Side-chain requirements of a minibinder against Legionella single-stranded DNA-binding protein

The site considered here on the single-stranded DNA-binding protein of Legionella poses a problem of mixed chemistry. Its strands expose aromatic rings among charged and polar groups, and a helical segment adds methionine, leucine and isoleucine side chains. A binder must cover such a surface while compensating any polar groups it removes from water.

The target sequence is: MTASLNRVQLIGNLGADPKSIAGKDGQSFVTATLATNESFKQNDEWQTRVEWHQLVLFGKLTKIAEYLKKGSQVYLEGKLRSNQWTDNEGKTRQALSIVVSHIQLLNSSKSADESSNKTAEEHMAQMREILQPDSEEIPY

The starting design, a helical minibinder of 90 residues, is: SSEEMREVIAEAEEVQEALKEKMEEILEEIGDDEEARDVIAPYALYDFVSMNLTNYLENFIRIGQTDEALIQNALELQRRAIRQSRELLQ

This is the structural model for those sequences.
């Protein structure tokens, strides 16, 4: 009996068309990006924070991903997966993704709107957290 | 500059293709199951990051983005993603 829980539920919009990786004999795996928006008030002004999530779909779920495209609104369930590996220099690298267990298309005609510069900066900050510092860079 | 952005985009696309080829190779070897998920996850992650940065750079070129700090941020991150992806592929 497991004494832990690892569950994620999100509603959001895909940031790009999903990318399929297929091997021979029907092996497949799909990656996608999902944006979730959160509004909050700071200094009496409404702000929007966008969180970007990497999704990974395996097996039968890759079939529904074929009907998804940039801007598709989806409901999903899955689990967080923290992936670690050691590079040639012996440094531990780590990144976070969501392994999807259930996904449902809610709206396929959502506009694939351009991000504001602020939203782009926030998304790139999350990308920076995924990437490790280079050896020439001072750690933050 | 848009010339610099296009150069980095081209380099990133080369690396993204190599990452895709590696993932296909692993899936062919191991099969599509939970073991394969763990093995290919780092490659998928770098492909994800690089793809998103390419999308930003392409959009910056398309719209004529003038925010130099934003452009340089994207270039720096994409170059880092390229370097780390190449290290992973070795």
């Amino acid at each position: 009996m497991t004494a832990s829980l690892n569950r994620v539920q999100l509603i959001g919009n895909l940031g790009a068309d999903p990318k399929s990786i297929a091997g021979k004999d029907g092996q497949s795996f799909v990656t996608a990006t999902l944006a979730t928006n959160e509004s909050f008030k700071q200094n009496d002004e409404w702000q929007t924070r966008v969180e970007w999530h990497q999704l990974v779909l395996f097996g039968k779920l890759t079939k529904i991903a074929e009907y998804l495209k940039k801007g598709s609104q989806v409901y999903l369930e899955g689990k967080l997966r923290s992936n670690q590996w050691t590079d040639n220099e012996g440094k531990t690298r780590q990144a976070l993704s969501i392994v999807v267990s259930h996904i449902q298309l809610l709206n396929s005609s959502k506009s694939a709107d351009e991000s504001s510069n602020k939203t782009a900066e926030e998304h790139m900050a999350q990308m920076r957290e995924i990437l490790q510092p280079d050896s020439e860079e001072i750690p933050y | 500059s848009s010339e610099e952005m296009r150069e980095v985009i081209a380099e990133a696309e080369e690396v993204q293709e190599a990452l895709k080829e590696k993932m296909e190779e692993i899936l062919e070897e191991i099969g599509d199951d939970e073991e394969a998920r763990d093995v290919i996850a780092p490659y998928a992650l770098y492909d994800f990051v690089s793809m998103n940065l390419t999308n930003y750079l392409e959009n910056f070129i398309r719209i004529g983005q003038t925010d130099e700090a934003l452009i340089q941020n994207a270039l720096e991150l994409q170059r880092r993603a390229i370097r780390q992806s190449r290290e992973l592929l070795q």

All structures and changes in binding described here are predicted, and none is measured. Each step makes one or more substitutions in the template, meaning the best design up to that point.

In the first step, R80L in binder helix 3 raises predicted binding. The starting design cannot be placed reliably on the target, whereas the variant docks with L80 against target L131. A leucine plausibly suits this nonpolar neighbour better than a charged arginine does, although there are no earlier contacts to compare. The variant becomes the template.

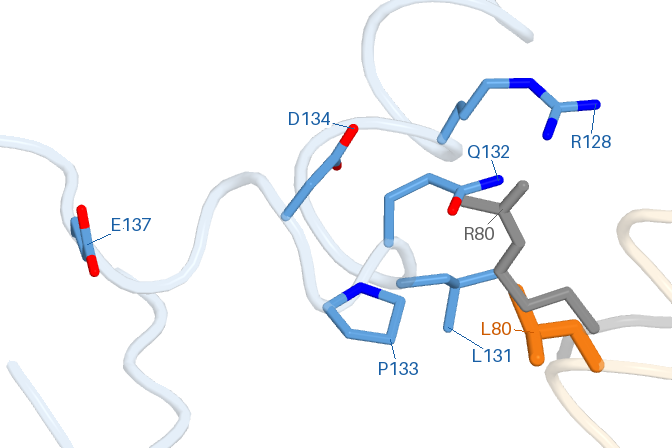
R80L is shown with the old side chain in gray, the new one in orange and target residues, including R128, L131 and Q132, in blue. Dashes in these pictures mark polar contacts in a single prediction; the text goes by what most predictions agree on, which may be fewer bonds.

The L53W variant, altered in helix 2, is set against the template, and its modelled binding is far inferior. Binder L53 rests on target M127, and with tryptophan in its place no dependable binding mode emerges. The indole is probably too large for the space against the target helix, and leucine is retained.

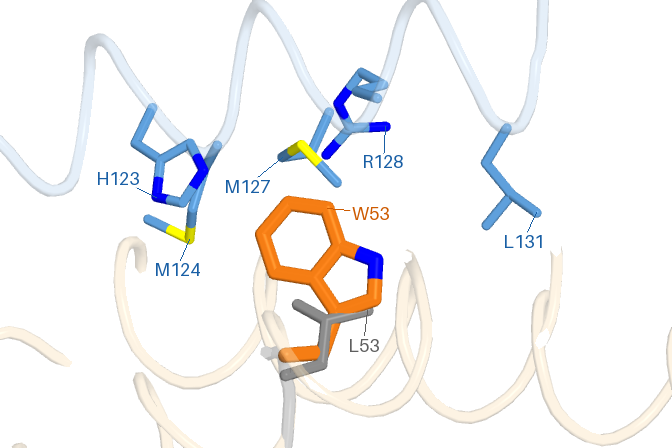
L53W is shown beside target H123, M124, M127 and L131.

For E24L, in helix 1, the computation gives weaker binding. Binder E24 lies against target A22, while the leucine variant has no well-defined position on the target. That contact alone does not explain the loss, though a flexible polar side chain may be better suited to this stretch of strand. The template keeps E24.

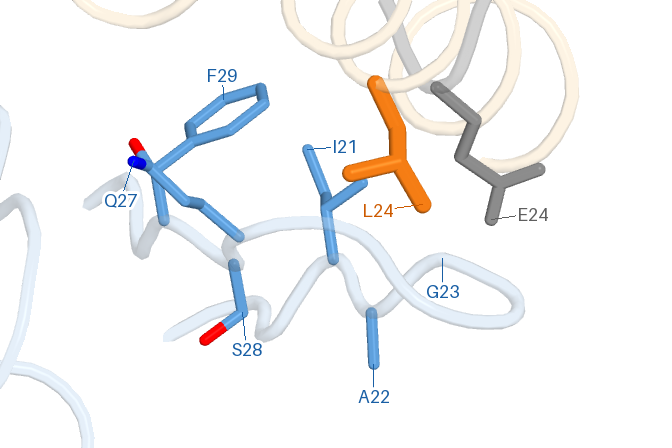
E24L is shown with target I21, A22, G23 and F29.

With the template as the baseline, E34D in helix 2 leaves predicted affinity about the same. Binder E34 forms a salt bridge with target R81, which the shorter aspartate hardly reaches. Binder R62 also loses its salt bridge to target D113, while binder A44 gains contact with target F29. Either these ion pairs contribute little or the new packing offsets them. The substitution is not adopted.

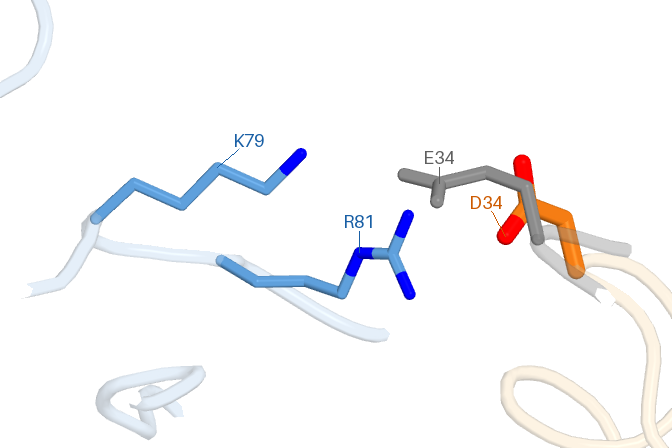
E34D is shown near target K79 and R81.

Variant D33P shows a gain in predicted affinity. At the start of helix 2, D33 makes no lasting contact, whereas proline sits against target Q27 and F58. Binder E24 also gains contact with target I21 and a hydrogen bond to the A22 backbone, although binder L27 leaves target F29 and the salt bridges of binder E34 and R62 disappear. Proline is well tolerated at the beginning of a helix, and its ring probably provides useful nonpolar surface. D33P is carried forward.

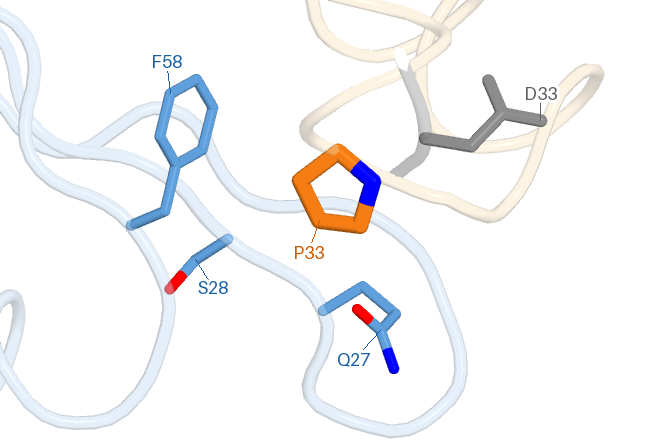
D33P is shown with target Q27, S28 and F58, the old binder being laid onto the new pose.

Compared with the template, Y56V in helix 2 is strongly positive for computed binding. The tyrosine contacts target A120, H123 and M124 and hydrogen-bonds to H123, while valine keeps only the packing against H123 and M124. Elsewhere, binder F48 gains target W52 and H53, and binder L27 regains target F29. Some packing by binder R37 and F60 is lost, but binder D67 no longer lies near the like charge of target E121. The smaller residue may let the whole binder settle more favorably, and V56 enters the template.

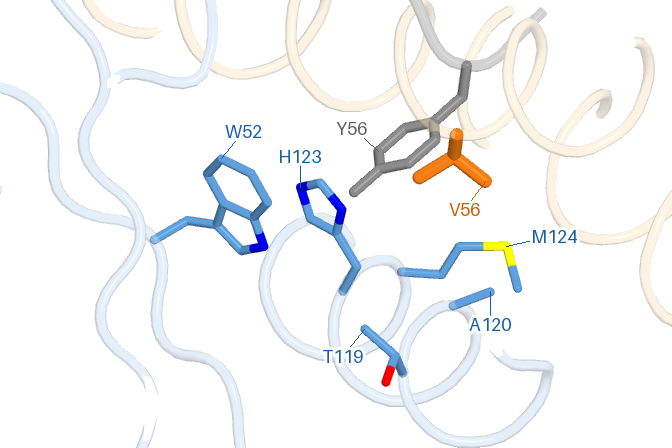
Y56V is shown among target W52, A120, H123 and M124.

In helix 1, E28Q sharply lowers predicted binding. Binder E28 lies against target K24 and shares a backbone hydrogen bond with it, whereas glutamine only grazes G23 and K24. Binder P33 also loses target Q27, and a new hydrogen bond from binder N73 to target R128 does not compensate. Since the two side chains are similar in size, attraction between the acid and the lysine probably helps hold this region in place. E28 stays.

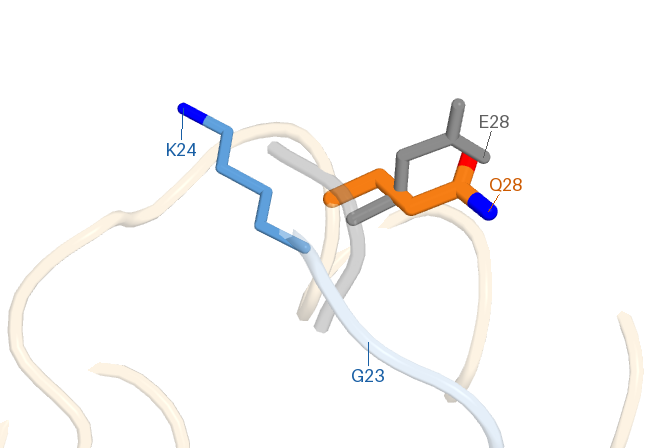
E28Q is shown next to target G23 and K24.

When the L45T variant is set against the template, its predicted binding proves far inferior. From helix 2, L45 touches W85 and A95 on the target strands as well as I130 on the target helix. The threonine variant cannot be docked with confidence. Its short, branched side chain probably fails to span these elements, and it is not kept.

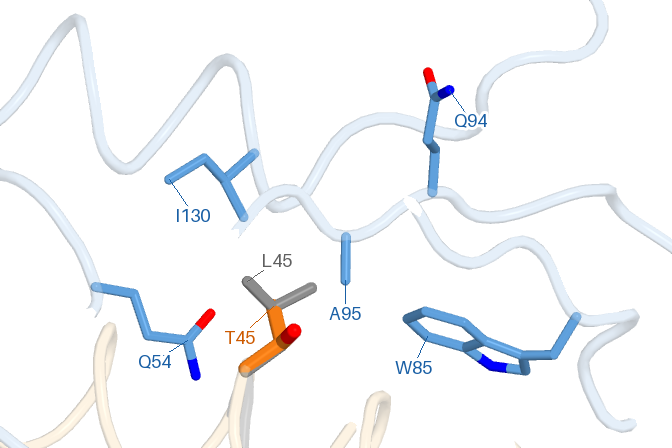
L45T is laid onto the earlier design's pose, with target Q54, W85, A95 and I130.

Much weaker binding is computed for L45N. Asparagine gives up the leucine's contacts with target W85, A95 and I130 and merely brushes I138. Binder M51 loses target A16, while binder N73 gains a hydrogen bond to target R128. Asparagine is close to leucine in shape, so the likely difficulty is a polar amide held near the backbone in largely nonpolar surroundings. L45 remains.

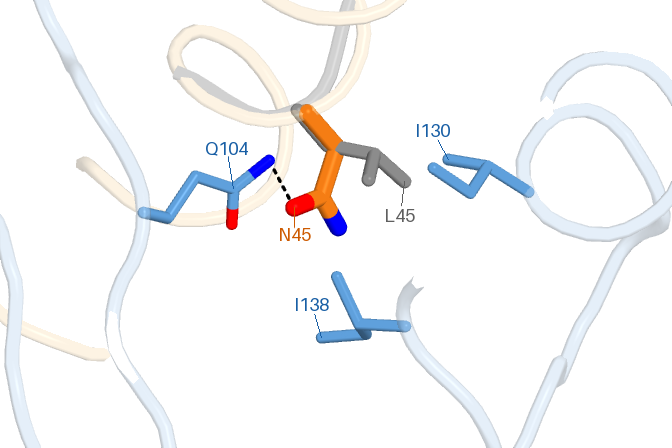
L45N is shown with target Q104, I130 and I138, the old binder being laid onto the new pose.

Relative to the template, L77Q in helix 3 greatly lowers expected affinity. Binder L77 covers target M124, R128 and L131. Glutamine keeps M124 and R128 and adds a hydrogen bond to the R128 backbone, but loses L131. Binder F48 also parts from target I130, and binder Q84 loses its hydrogen bond to target R93. The new polar bond appears to be a poor exchange for nonpolar packing, and the template is unchanged.

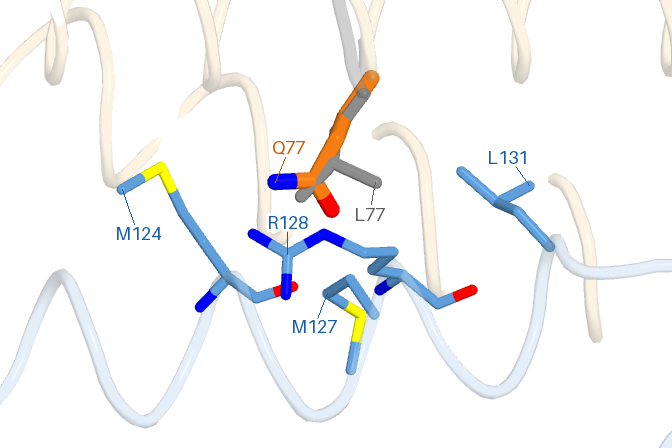
L77Q is shown against target M124, M127, R128 and L131.

Variant Y46I, in helix 2, shows a large loss in modelled affinity. The tyrosine contacts both target W85 and L131, and with isoleucine no reliable arrangement of the complex is found. Hydrophobicity alone seems insufficient here, perhaps because isoleucine lacks the reach and flat face of the ring. Y46 is retained.

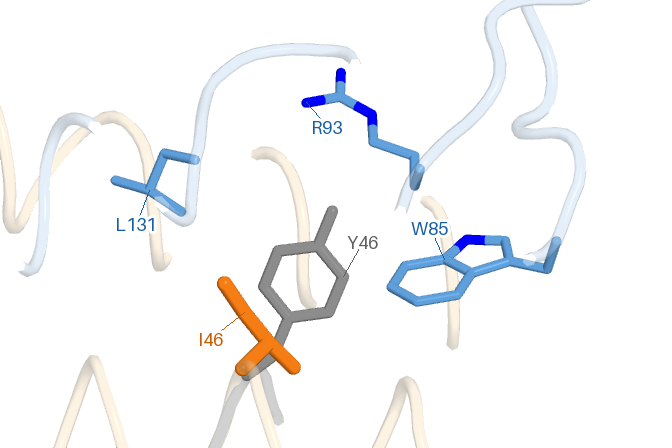
Y46I is laid onto the earlier design's pose, with target W85, R93 and L131.

The computed comparison of G31L/R37F with the template is positive for binding. In helix 2, R37 lies against target F58 and R81, bringing two positive charges together. Phenylalanine removes that repulsion and nestles against target F29, V56 and F58. In the preceding loop, G31 skims target K24 and Q27, and L31 skims only Q27. Binder L80 gains target Q132, while binder Y46 loses target W85. The contacts suggest a better match to the nonpolar patch, but neither substitution is tested alone, so the credit belongs to the pair. Both are carried forward.

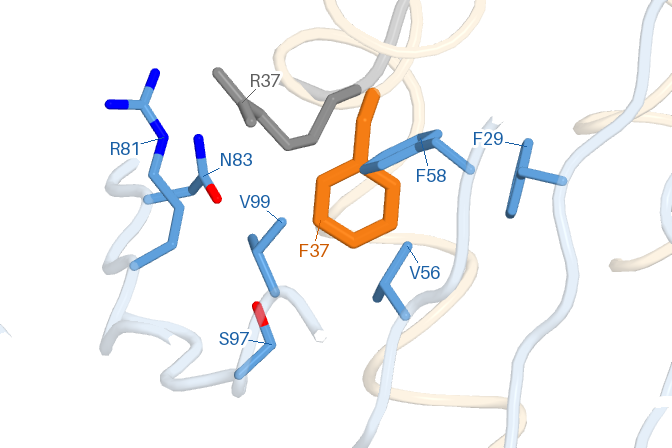
R37F is shown with target F29, V56, F58 and R81.

In helix 2, N52Y lowers predicted binding by a wide margin. Tyrosine preserves the asparagine's hydrogen bond to target H123 and its packing against H123 and M127, and adds target W52. Binder F37 and N73 gain contacts too. However, hydrogen bonds from binder E24 to target A22 and from binder A44 to target Q54 are lost, as is the contact of binder F48 with target H53. The larger ring may lever the binder away from the strands. N52 stays.

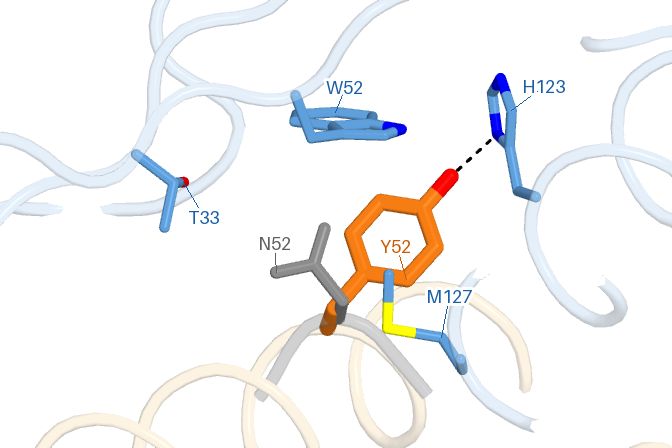
N52Y is shown among target T33, W52, H123 and M127.

Set against the template, the E24D/L77F variant has inferior modelled binding. Aspartate keeps the hydrogen bond to the target A22 backbone but loses the glutamate's packing against I21 and A22. F77 touches target M124 and R128, as L77 does in this template, and binder L27 and F37 gain target I21 and S97, respectively. Either the shorter acid or the bulkier ring could be responsible, and neither is adopted.

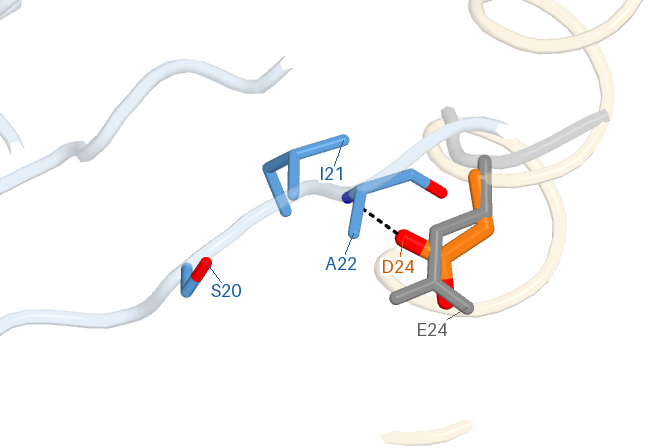
E24D is shown beside target S20, I21 and A22.

For L27F/L45Q, the computation gives essentially unaltered binding. In helix 1, F27 keeps the leucine's contacts with target A22, G23, S28 and F29 and adds I21 and Q27, which binder K20 and P33 respectively lose. Q45 retains target W85, A95 and I130. Position 45 can therefore accept a polar residue, at least alongside F27, perhaps because glutamine's extra methylene supplies packing and reach that asparagine and threonine lack. The template stands.

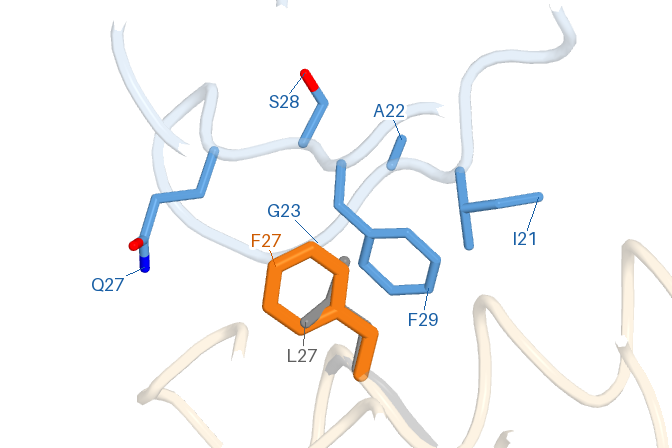
L27F, from the L27F/L45Q variant, is shown with target I21, A22, Q27 and F29.

With the same template as the baseline, L27F alone keeps predicted affinity about level. The ring again adds target I21 and Q27, and gains elsewhere include a salt bridge from binder E34 to target R81. Against this, binder K20 loses target I21, and binder E28 loses its packing against target G23 and K24. The larger residue seems only to redistribute contacts, and it is not kept. The result also implies that L45Q is roughly neutral in the preceding step.

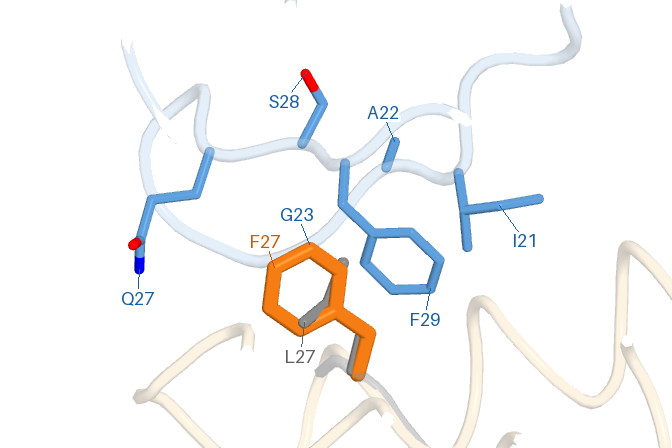
L27F alone is shown with target I21, A22, G23, Q27, S28 and F29.

The best design overall carries G31L/D33P/R37F/Y56V/R80L. It is predicted to bind far better than the starting design, and its interface is modelled with confidence.

Its sequence is: SSEEMREVIAEAEEVQEALKEKMEEILEEILDPEEAFDVIAPYALYDFVSMNLTNVLENFIRIGQTDEALIQNALELQRLAIRQSRELLQ

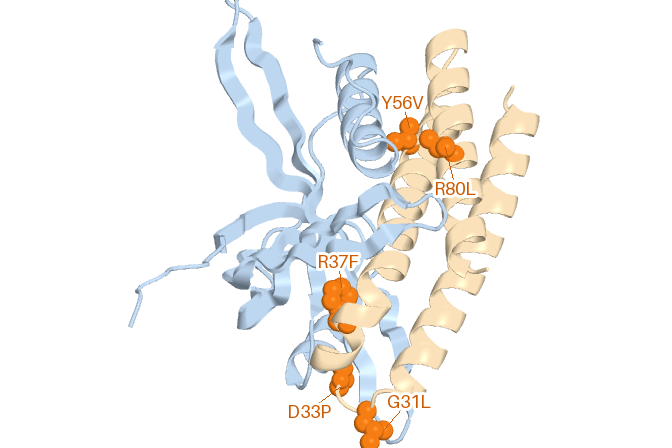
The whole final complex is shown with the target in pale blue, the binder in pale orange and the side chains that differ from the start as orange spheres.

Taken together, the predictions favor a binder whose helix 2 engages both the strands and the helical segment of the target, with binder L45 and F48 touching both. Against target M124, M127 and L131, they favor aliphatic side chains of moderate size: leucine at binder positions 53, 77 and 80, and valine at 56. Position 46 prefers tyrosine to isoleucine, position 52 prefers a compact asparagine to tyrosine, and position 45 needs a side chain that can pack against target W85, A95 and I130, as leucine and glutamine do.

On the strands and adjoining loop, the predictions favor binder P33 beside target F58 and, together with L31, binder F37 over target F29, V56 and F58. They also favor keeping glutamate at binder positions 24 and 28, facing the target stretch from I21 to K24. They weigh against large rings at binder positions 52, 53 and 56, short polar residues at 45, glutamine at 77 and arginine at 80. An added hydrogen bond or salt bridge is not in itself a sign of better predicted binding, which appears to depend more on how each side chain lets the rest of the interface fit.